# Reading a nanobody interface on a DUF3892 protein

A tryptophan on a helix, next to a stretch of beta strands, marks this site on the DUF3892 domain-containing protein from Cellulomonas. The starting nanobody meets it with CDR3, while CDR2 lies against the strands. Every complex here is a model, and every outcome is computed from such models rather than measured.

Target sequence: MSIRITHIRLSDGIRDHEHITDVRWTSREDHGEGVSSSAAVVKWIDKEGGRAFVGSNGTEQRVTTVHPAFGTAHLRTCADGSWTDNLLALDEF

Starting nanobody: QVQLQESGGGLVQAGGSLRLSCAASGRTFSLYVMGWFRKAPGKEREFVAAITRSSGSTYYADSVKGRFAFSRDNAKNTVYLQMNSLKPEDTAVYYCVASDLFLISFGSEDSWDYWGQGTQVTVSS

Backbone model:
């Protein structure tokens, strides 16, 4: 299963990656919808090999997991081997 | 596993309100995403609402948005569906559902492993 993340929820109104608490997504295979915590998506990617993306139609960027030495594991987009901020550009829900 | 028991169904006039409850027994309730489906006569089961396990974030089908409110009480292993501004079209058997999957496609019945027996809601015109 692979997903496209379409919306984010932020804690405390702080727009950074560690404050993304939940994401809304659509399945790319069957177009089903869901909402998951960022922690659940991190585990899904790491433990089940899940694939998540932001964007569509040739502008998709892969979502990866980040495990800082201090702080909360979180999600970021990546392009060409570098971190990008496309999750933070998404609409809130 | 987890066992789910709905309650609070009944007969209500259009425009009225009803509160459904779903009690979970078995494993720790906080491990589950909880949801509601409904089955009206002559229709397929349809997704109504879901609530995430951690933050309690909610998601609603478009047909009930703004009228229904979903909440959870992890200390009591119970979720509540407050249904306001009820319409005859809301008449259905309502099923409490649960899943411990990391990702759940809400409208997919196969994503939900645990189903209650259902409670009848009837909205008269």
């Amino acid at each position: 299963m692979s997903i496209r993340i379409t919306h984010i929820r932020l804690s405390d109104g702080i727009r950074d990656h560690e404050h993304i608490t939940d994401v809304r997504w659509t399945s790319r295979e069957d177009h089903g919808e869901g909402v998951s915590s960022s922690a659940a998506v991190v585990k899904w990617i790491d433990k089940e090999g899940g694939r998540a993306f932001v964007g569509s139609n040739g502008t998709e960027q892969r979502v990866t997991t980040v495990h800082p030495a201090f702080g909360t594991a979180h999600l970021r987009t990546c392009a060409d081997g570098s971190w990008t901020d496309n999750l933070l550009a998404l609409d809130e829900f | 596993q987890v066992q789910l028991q709905e309650s609070g169904g009944g007969l209500v006039q259009a425009g009225g309100s009803l509160r459904l409850s779903c009690a979970a027994s078995g494993r720790t309730f906080s491990l589950y995403v909880m949801g509601w489906f409904r089955k009206a006569p002559g229709k397929e089961r349809e997704f109504v609402a879901a609530i995430t396990r951690s933050s309690g974030s909610t998601y609603y089908a478009d047909s009930v948005k703004g009228r229904f409110a979903f909440s959870r009480d992890n200390a009591k292993n119970t979720v509540y569906l407050q249904m306001n501004s009820l319409k005859p079209e809301d008449t259905a058997v309502y099923y409490c559902v649960a899943s411990d999957l990391f990702l759940i496609s809400f409208g997919s019945e196969d994503s939900w492993d645990y189903w209650g027996q259902g409670t009848q809601v009837t909205v008269s015109s």

Numbering runs sequentially along each chain, not by an antibody scheme. Residues belong to the nanobody unless labeled as the target's. Each variant is compared with the baseline, the best design so far.

## CDR3 at the helix, CDR2 on the strands

S55A+T58G+F102M changes a serine that hydrogen-bonds to target D22, a threonine grazing target R9, and a phenylalanine resting on target K43, W44 and E48. Predicted affinity falls, and the baseline stays. No reliable pose emerges, so losing the hydroxyl at 55 or the ring at 102 is only a possible cause.

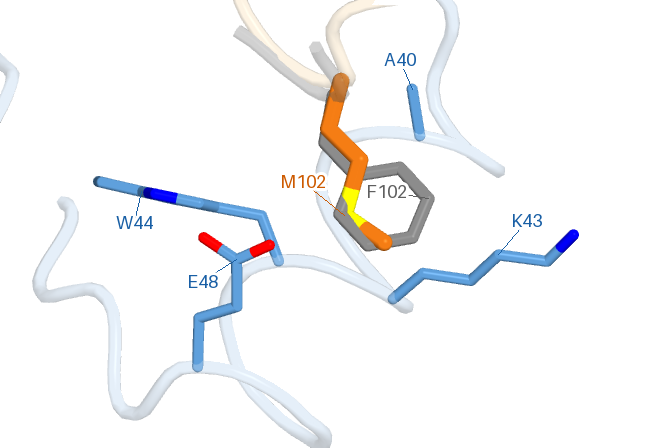
F102M beside target K43, W44 and E48, with the old side chain gray, the new one orange and target residues blue. The close-ups each come from a single predicted structure, whose polar contacts are dashed; the text goes by what most predictions agree on, which may be fewer bonds.

In L103F+I104T+G107N, the original leucine nestles among target M1, I3, W25, S36, V41 and W44. I104 brushes target W25, E33 and G34, and G107 skims target E33. The combination is computed to be unfavorable and is dropped. Its placement is uncertain, though phenylalanine may suit the leucine's niche poorly.

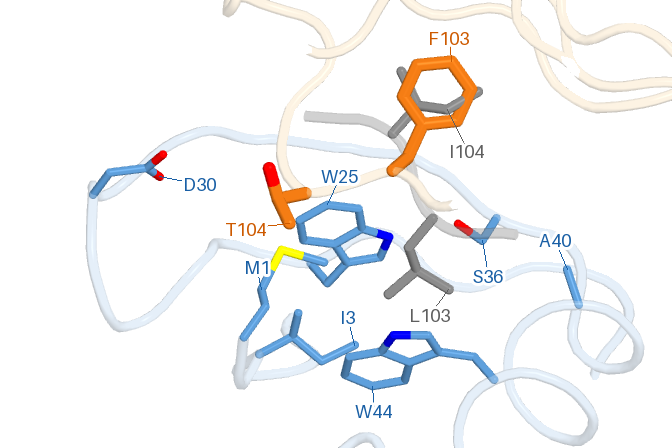
L103F+I104T overlaid on the baseline pose, near target M1, I3, W25 and W44.

T52I+I104V alters two light contacts: T52 with target D22 and V35, and I104 with target W25, E33 and G34. Predicted affinity rises sharply, making this the baseline. I52 now packs against target V35, while V104 stays peripheral. F102 gains contact with target A40 and a backbone hydrogen bond to target S36, which L103 stops packing against. Better hydrophobic packing at 52 is a plausible reason, but neither mutation is tested alone.

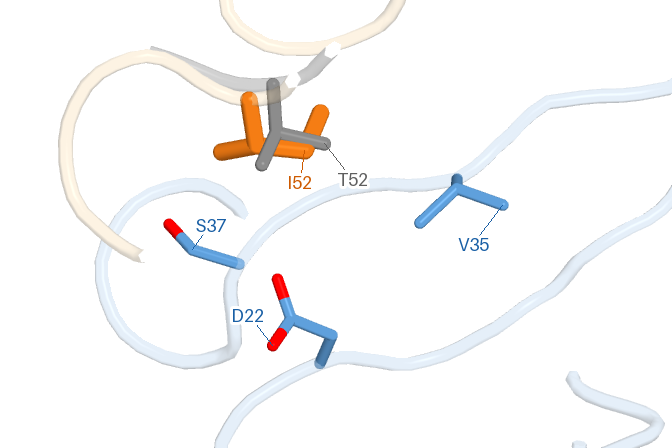
T52I with target D22, V35 and S37.

S55R+S57N+L103V replaces two serines bonded to target D22, with S57 also engaging target R9, and the leucine touching target M1, I3, W25 and W44. The result is computed to be strongly unfavorable and is discarded. There is no dependable pose; valine may be too short for the hydrophobic cluster, or the larger CDR2 side chains may disrupt close polar contacts.

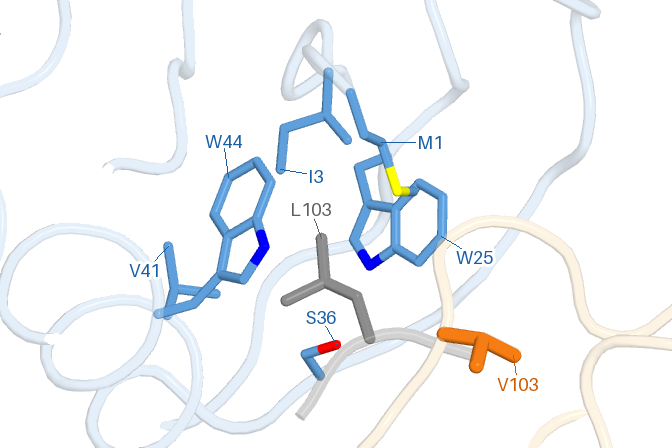
L103V superimposed on the baseline pose, among target M1, I3, W25 and W44.

## CDR3 from the helix to the strand edge

R53W+F102Y+G107Y starts from an arginine with no stable target contact, the phenylalanine on target A40, K43, W44 and E48, and the glycine near target E33. It is computed to be favorable, and all three mutations carry forward. Y102 keeps the same partners, W53 finds no steady one, and Y107 lies against target E33. S57 loses its packing on target R9 and its bond to target D22. The added surface at 107 may explain the gain, though its share is not isolated.

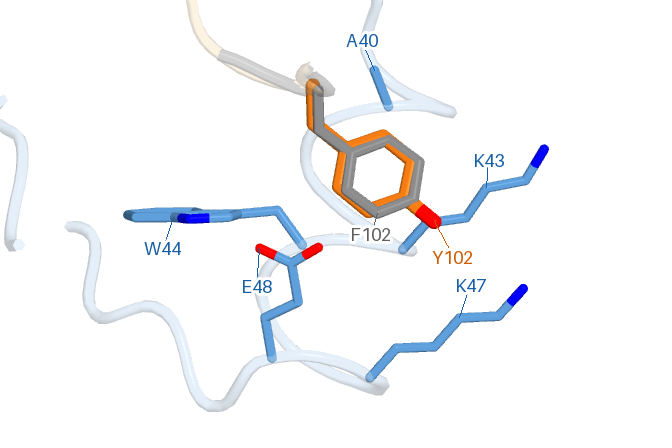
F102Y alongside target A40, K43, W44 and E48.

S54G+S105Q changes a serine grazing target S37 and another just reaching target W25, G32 and E33. Predicted affinity rises, and the pair joins the baseline. G54 has no persistent contact, whereas Q105 packs against target W25 and G32 and hydrogen-bonds to target D30. Glutamine's longer reach probably helps, although glycine could also relax CDR2.

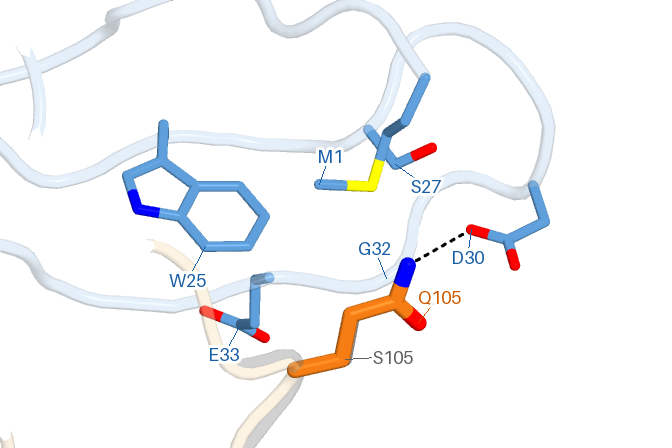
S105Q near target W25, D30, G32 and E33.

Y102F+Q105K+F106Y changes the tyrosine on the target helix, the glutamine bonded to target D30, and F106, which covers target G34 and V35 and pairs backbone to backbone with target E33. Predicted affinity falls, so the baseline holds. Yet F102 retains the contacts, K105 forms a salt bridge with target D30, and Y106 adds a hydrogen bond to the backbone of target V35. The contacts do not explain this result.

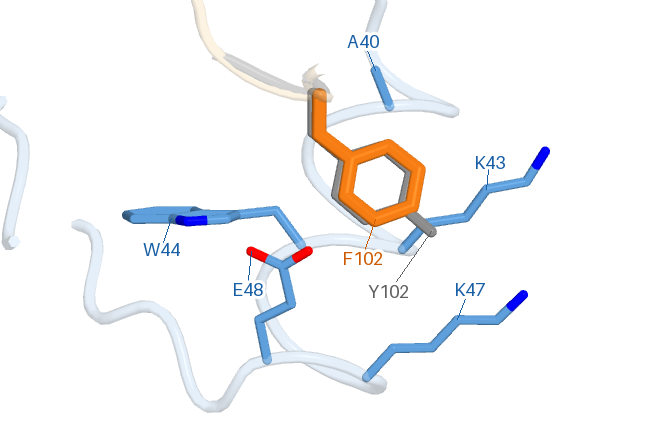
Y102F with target K43, W44, K47 and E48.

T58A+Y102S+Q105S shortens T58, whose backbone bonds to target R9, Y102 on the target helix, and Q105 beside target W25, D30 and G32. This is computed to be highly unfavorable and is not kept. A58 preserves the backbone bond. S102 still touches target W44 and hydrogen-bonds to target E48, but packs less broadly, and S105 makes only glancing contact. Lost packing probably outweighs the new bonds, including one from Y32 to target K43.

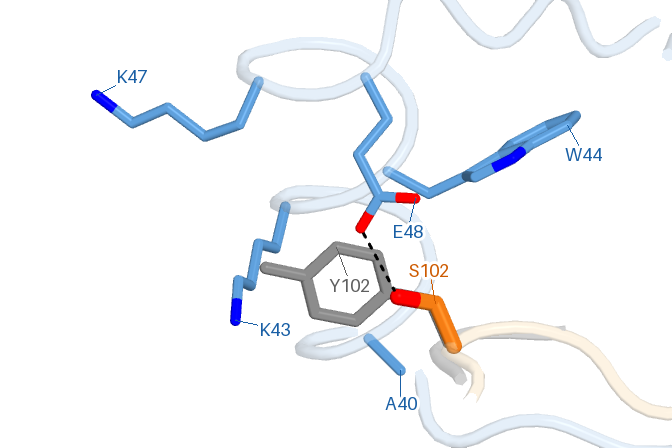
Y102S beside target A40, K43, W44 and E48.

## The hydrophobic cluster around target W25

L103Y+F106M swaps the leucine among target M1, I3, W25 and W44 and the ring over target G34 and V35. Predicted affinity falls steeply, leaving the baseline in place. The complex cannot be modeled with confidence. A bulky, polar-tipped tyrosine may fit the cluster badly, and methionine may cover the strand less well.

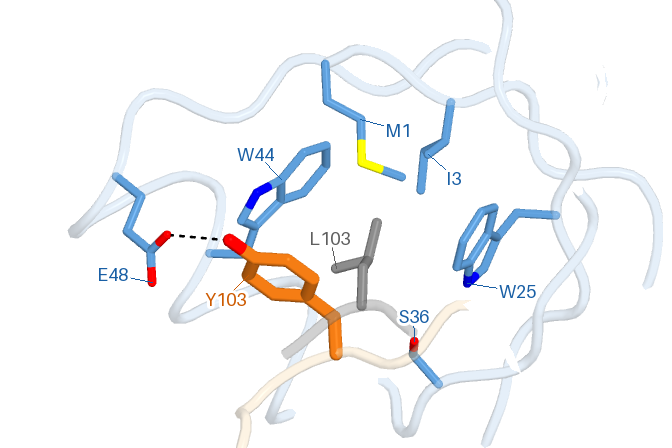
L103Y among target M1, I3, W25 and W44.

S57P+L103F changes the same leucine and the serine hydrogen-bonded to target R9. The pair is computed to be very unfavorable and is set aside. P57 rests on target R9 and F93 without that bond, while F103 gains target S36 but loses target I3. Y32 picks up contacts, but Y102 no longer packs against target W44, I52 leaves target S37, and T58 loses its bond to target R9. Either the larger ring or the rigid proline could be displacing its neighbors.

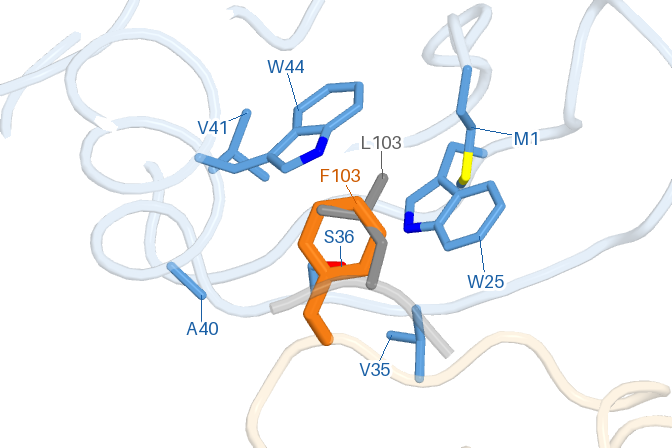
L103F with target M1, W25, S36 and W44.

## The strand face around target V35

S57A+Y59F removes two hydroxyls. S57 bonds to target R9, and Y59 bonds to target E33 while lying on target R24, V35 and F93. Predicted affinity falls, and neither mutation is retained. A57 packs against target R9 and D22, and F59 keeps target R24 and V35. Both hydrogen bonds vanish, as does the one from Q105 to target D30, suggesting that at least one hydroxyl helps seat the nanobody.

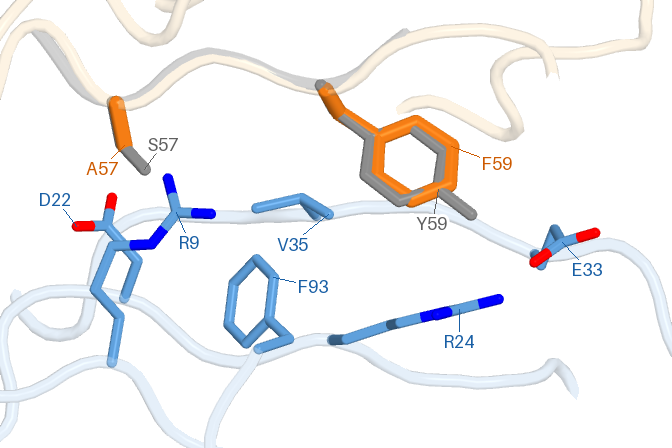
S57A+Y59F near target R9, D22, R24, E33 and V35.

I52A+Y107S trims the isoleucine on target V35 and S37 and the tyrosine on target E33. Predicted affinity falls a long way, so the baseline stands. A52 only brushes the target, and S107 has no steady partner. Despite some new contacts elsewhere, Y102 loses target S36 and A40, and Q105 loses its bond to target D30. The small side chains probably leave the strand face poorly covered.

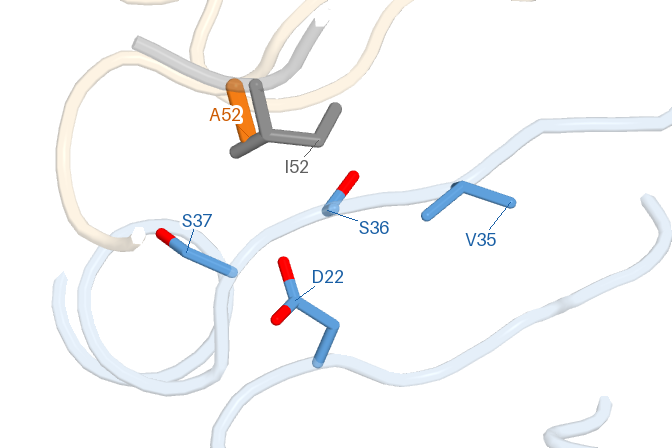
I52A beside target D22, V35 and S37.

## Aromatic contacts on the helix and strands

Y102G+Y107F changes the tyrosines on the target helix and on target E33, respectively. It is computed to be strongly unfavorable and is discarded. No trustworthy pose is available, but glycine, which removes the whole side chain and loosens the loop, seems the likelier cause.

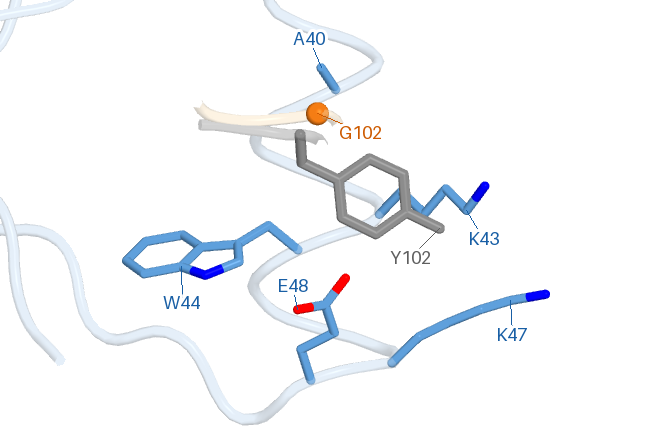
Y102G with target A40, K43, W44 and E48.

I52T+Y102S+Q105A acts on residues touching target V35, W44 and W25, respectively. Predicted affinity falls sharply, and the baseline is unchanged. The binding geometry is unresolved; shrinking three packing side chains together plausibly removes too much contact surface.

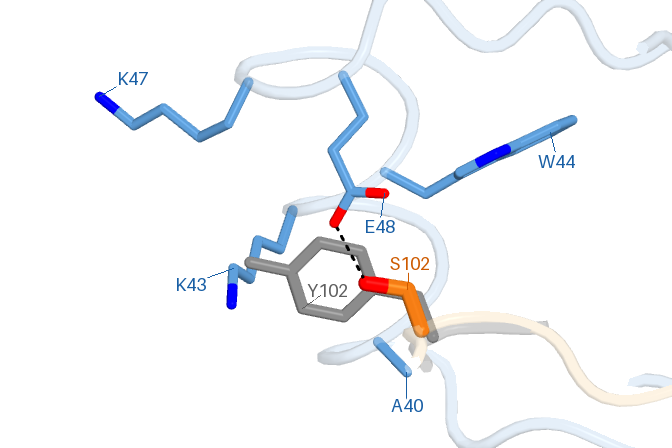
Y102S near target K43, W44, K47 and E48.

Y59K+Y102M exchanges the rings on target R24, V35 and F93 and on the target helix for flexible chains. The variant is computed to be highly unfavorable and is dropped. Its pose is uncertain. Lysine may be repelled by target R24, and methionine lacks a flat face to lay against the helix.

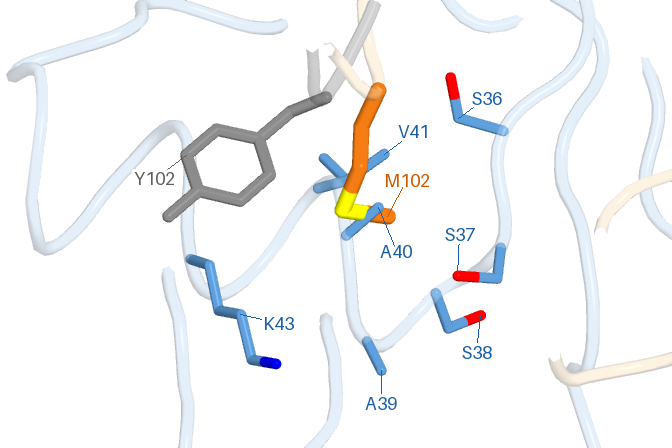
Y102M placed on the baseline pose, with target S36, A40, V41 and K43.

T58Y+Y59Q+Y107V changes the threonine whose backbone bonds to target R9 and both tyrosines contacting target E33. Predicted affinity falls steeply, and the baseline remains. Y58 loses the backbone bond, Q59 keeps only target V35, and V107 hardly reaches target E33. S57 regains contacts, but Y102 loses target S36 and A40. Reduced aromatic coverage of the strands is a likely contributor.

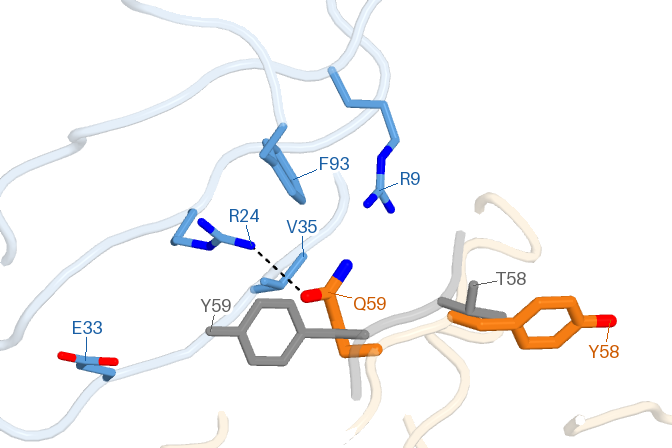
T58Y+Y59Q alongside target R9, R24, E33, V35 and F93.

## The whole interface

The best design is T52I+R53W+S54G+F102Y+I104V+S105Q+G107Y. Its interface is confidently modeled, and its predicted affinity is far above that of the start.

Final sequence: QVQLQESGGGLVQAGGSLRLSCAASGRTFSLYVMGWFRKAPGKEREFVAAIIWGSGSTYYADSVKGRFAFSRDNAKNTVYLQMNSLKPEDTAVYYCVASDLYLVQFYSEDSWDYWGQGTQVTVSS

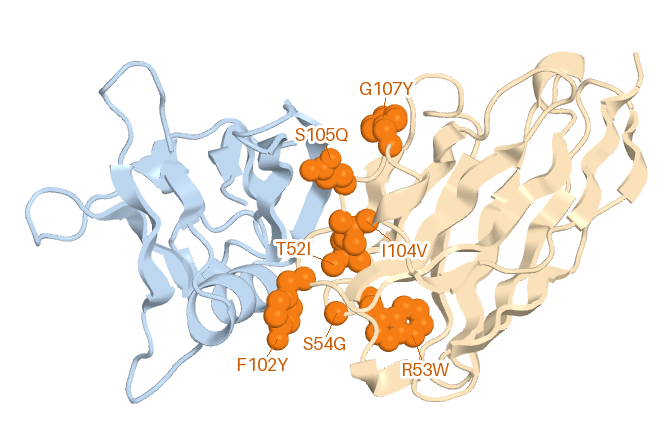
The final complex, with the target pale blue, the nanobody pale orange and side chains that differ from the start as orange spheres.

In CDR3, the predictions favor an aromatic ring at 102 against the target helix around W44, and leucine at 103 among target M1, I3, W25 and W44. They also favor glutamine at 105 reaching target W25 and D30, phenylalanine at 106 with its backbone paired to target E33, and tyrosine at 107 against that same glutamate.

In CDR2, they favor a branched hydrophobic residue at 52 on target V35, serines at 55 and 57 for target D22 and R9, and tyrosine at 59 for both packing and hydrogen bonding. W53, G54 and V104 accompany gains but show little direct contact.

Because mutations always come in groups, these preferences are inferences. The predictions argue against resizing L103, removing the rings at 59 or 102, shrinking 52, 105 or 107, and assuming that an extra salt bridge or hydrogen bond will improve a design.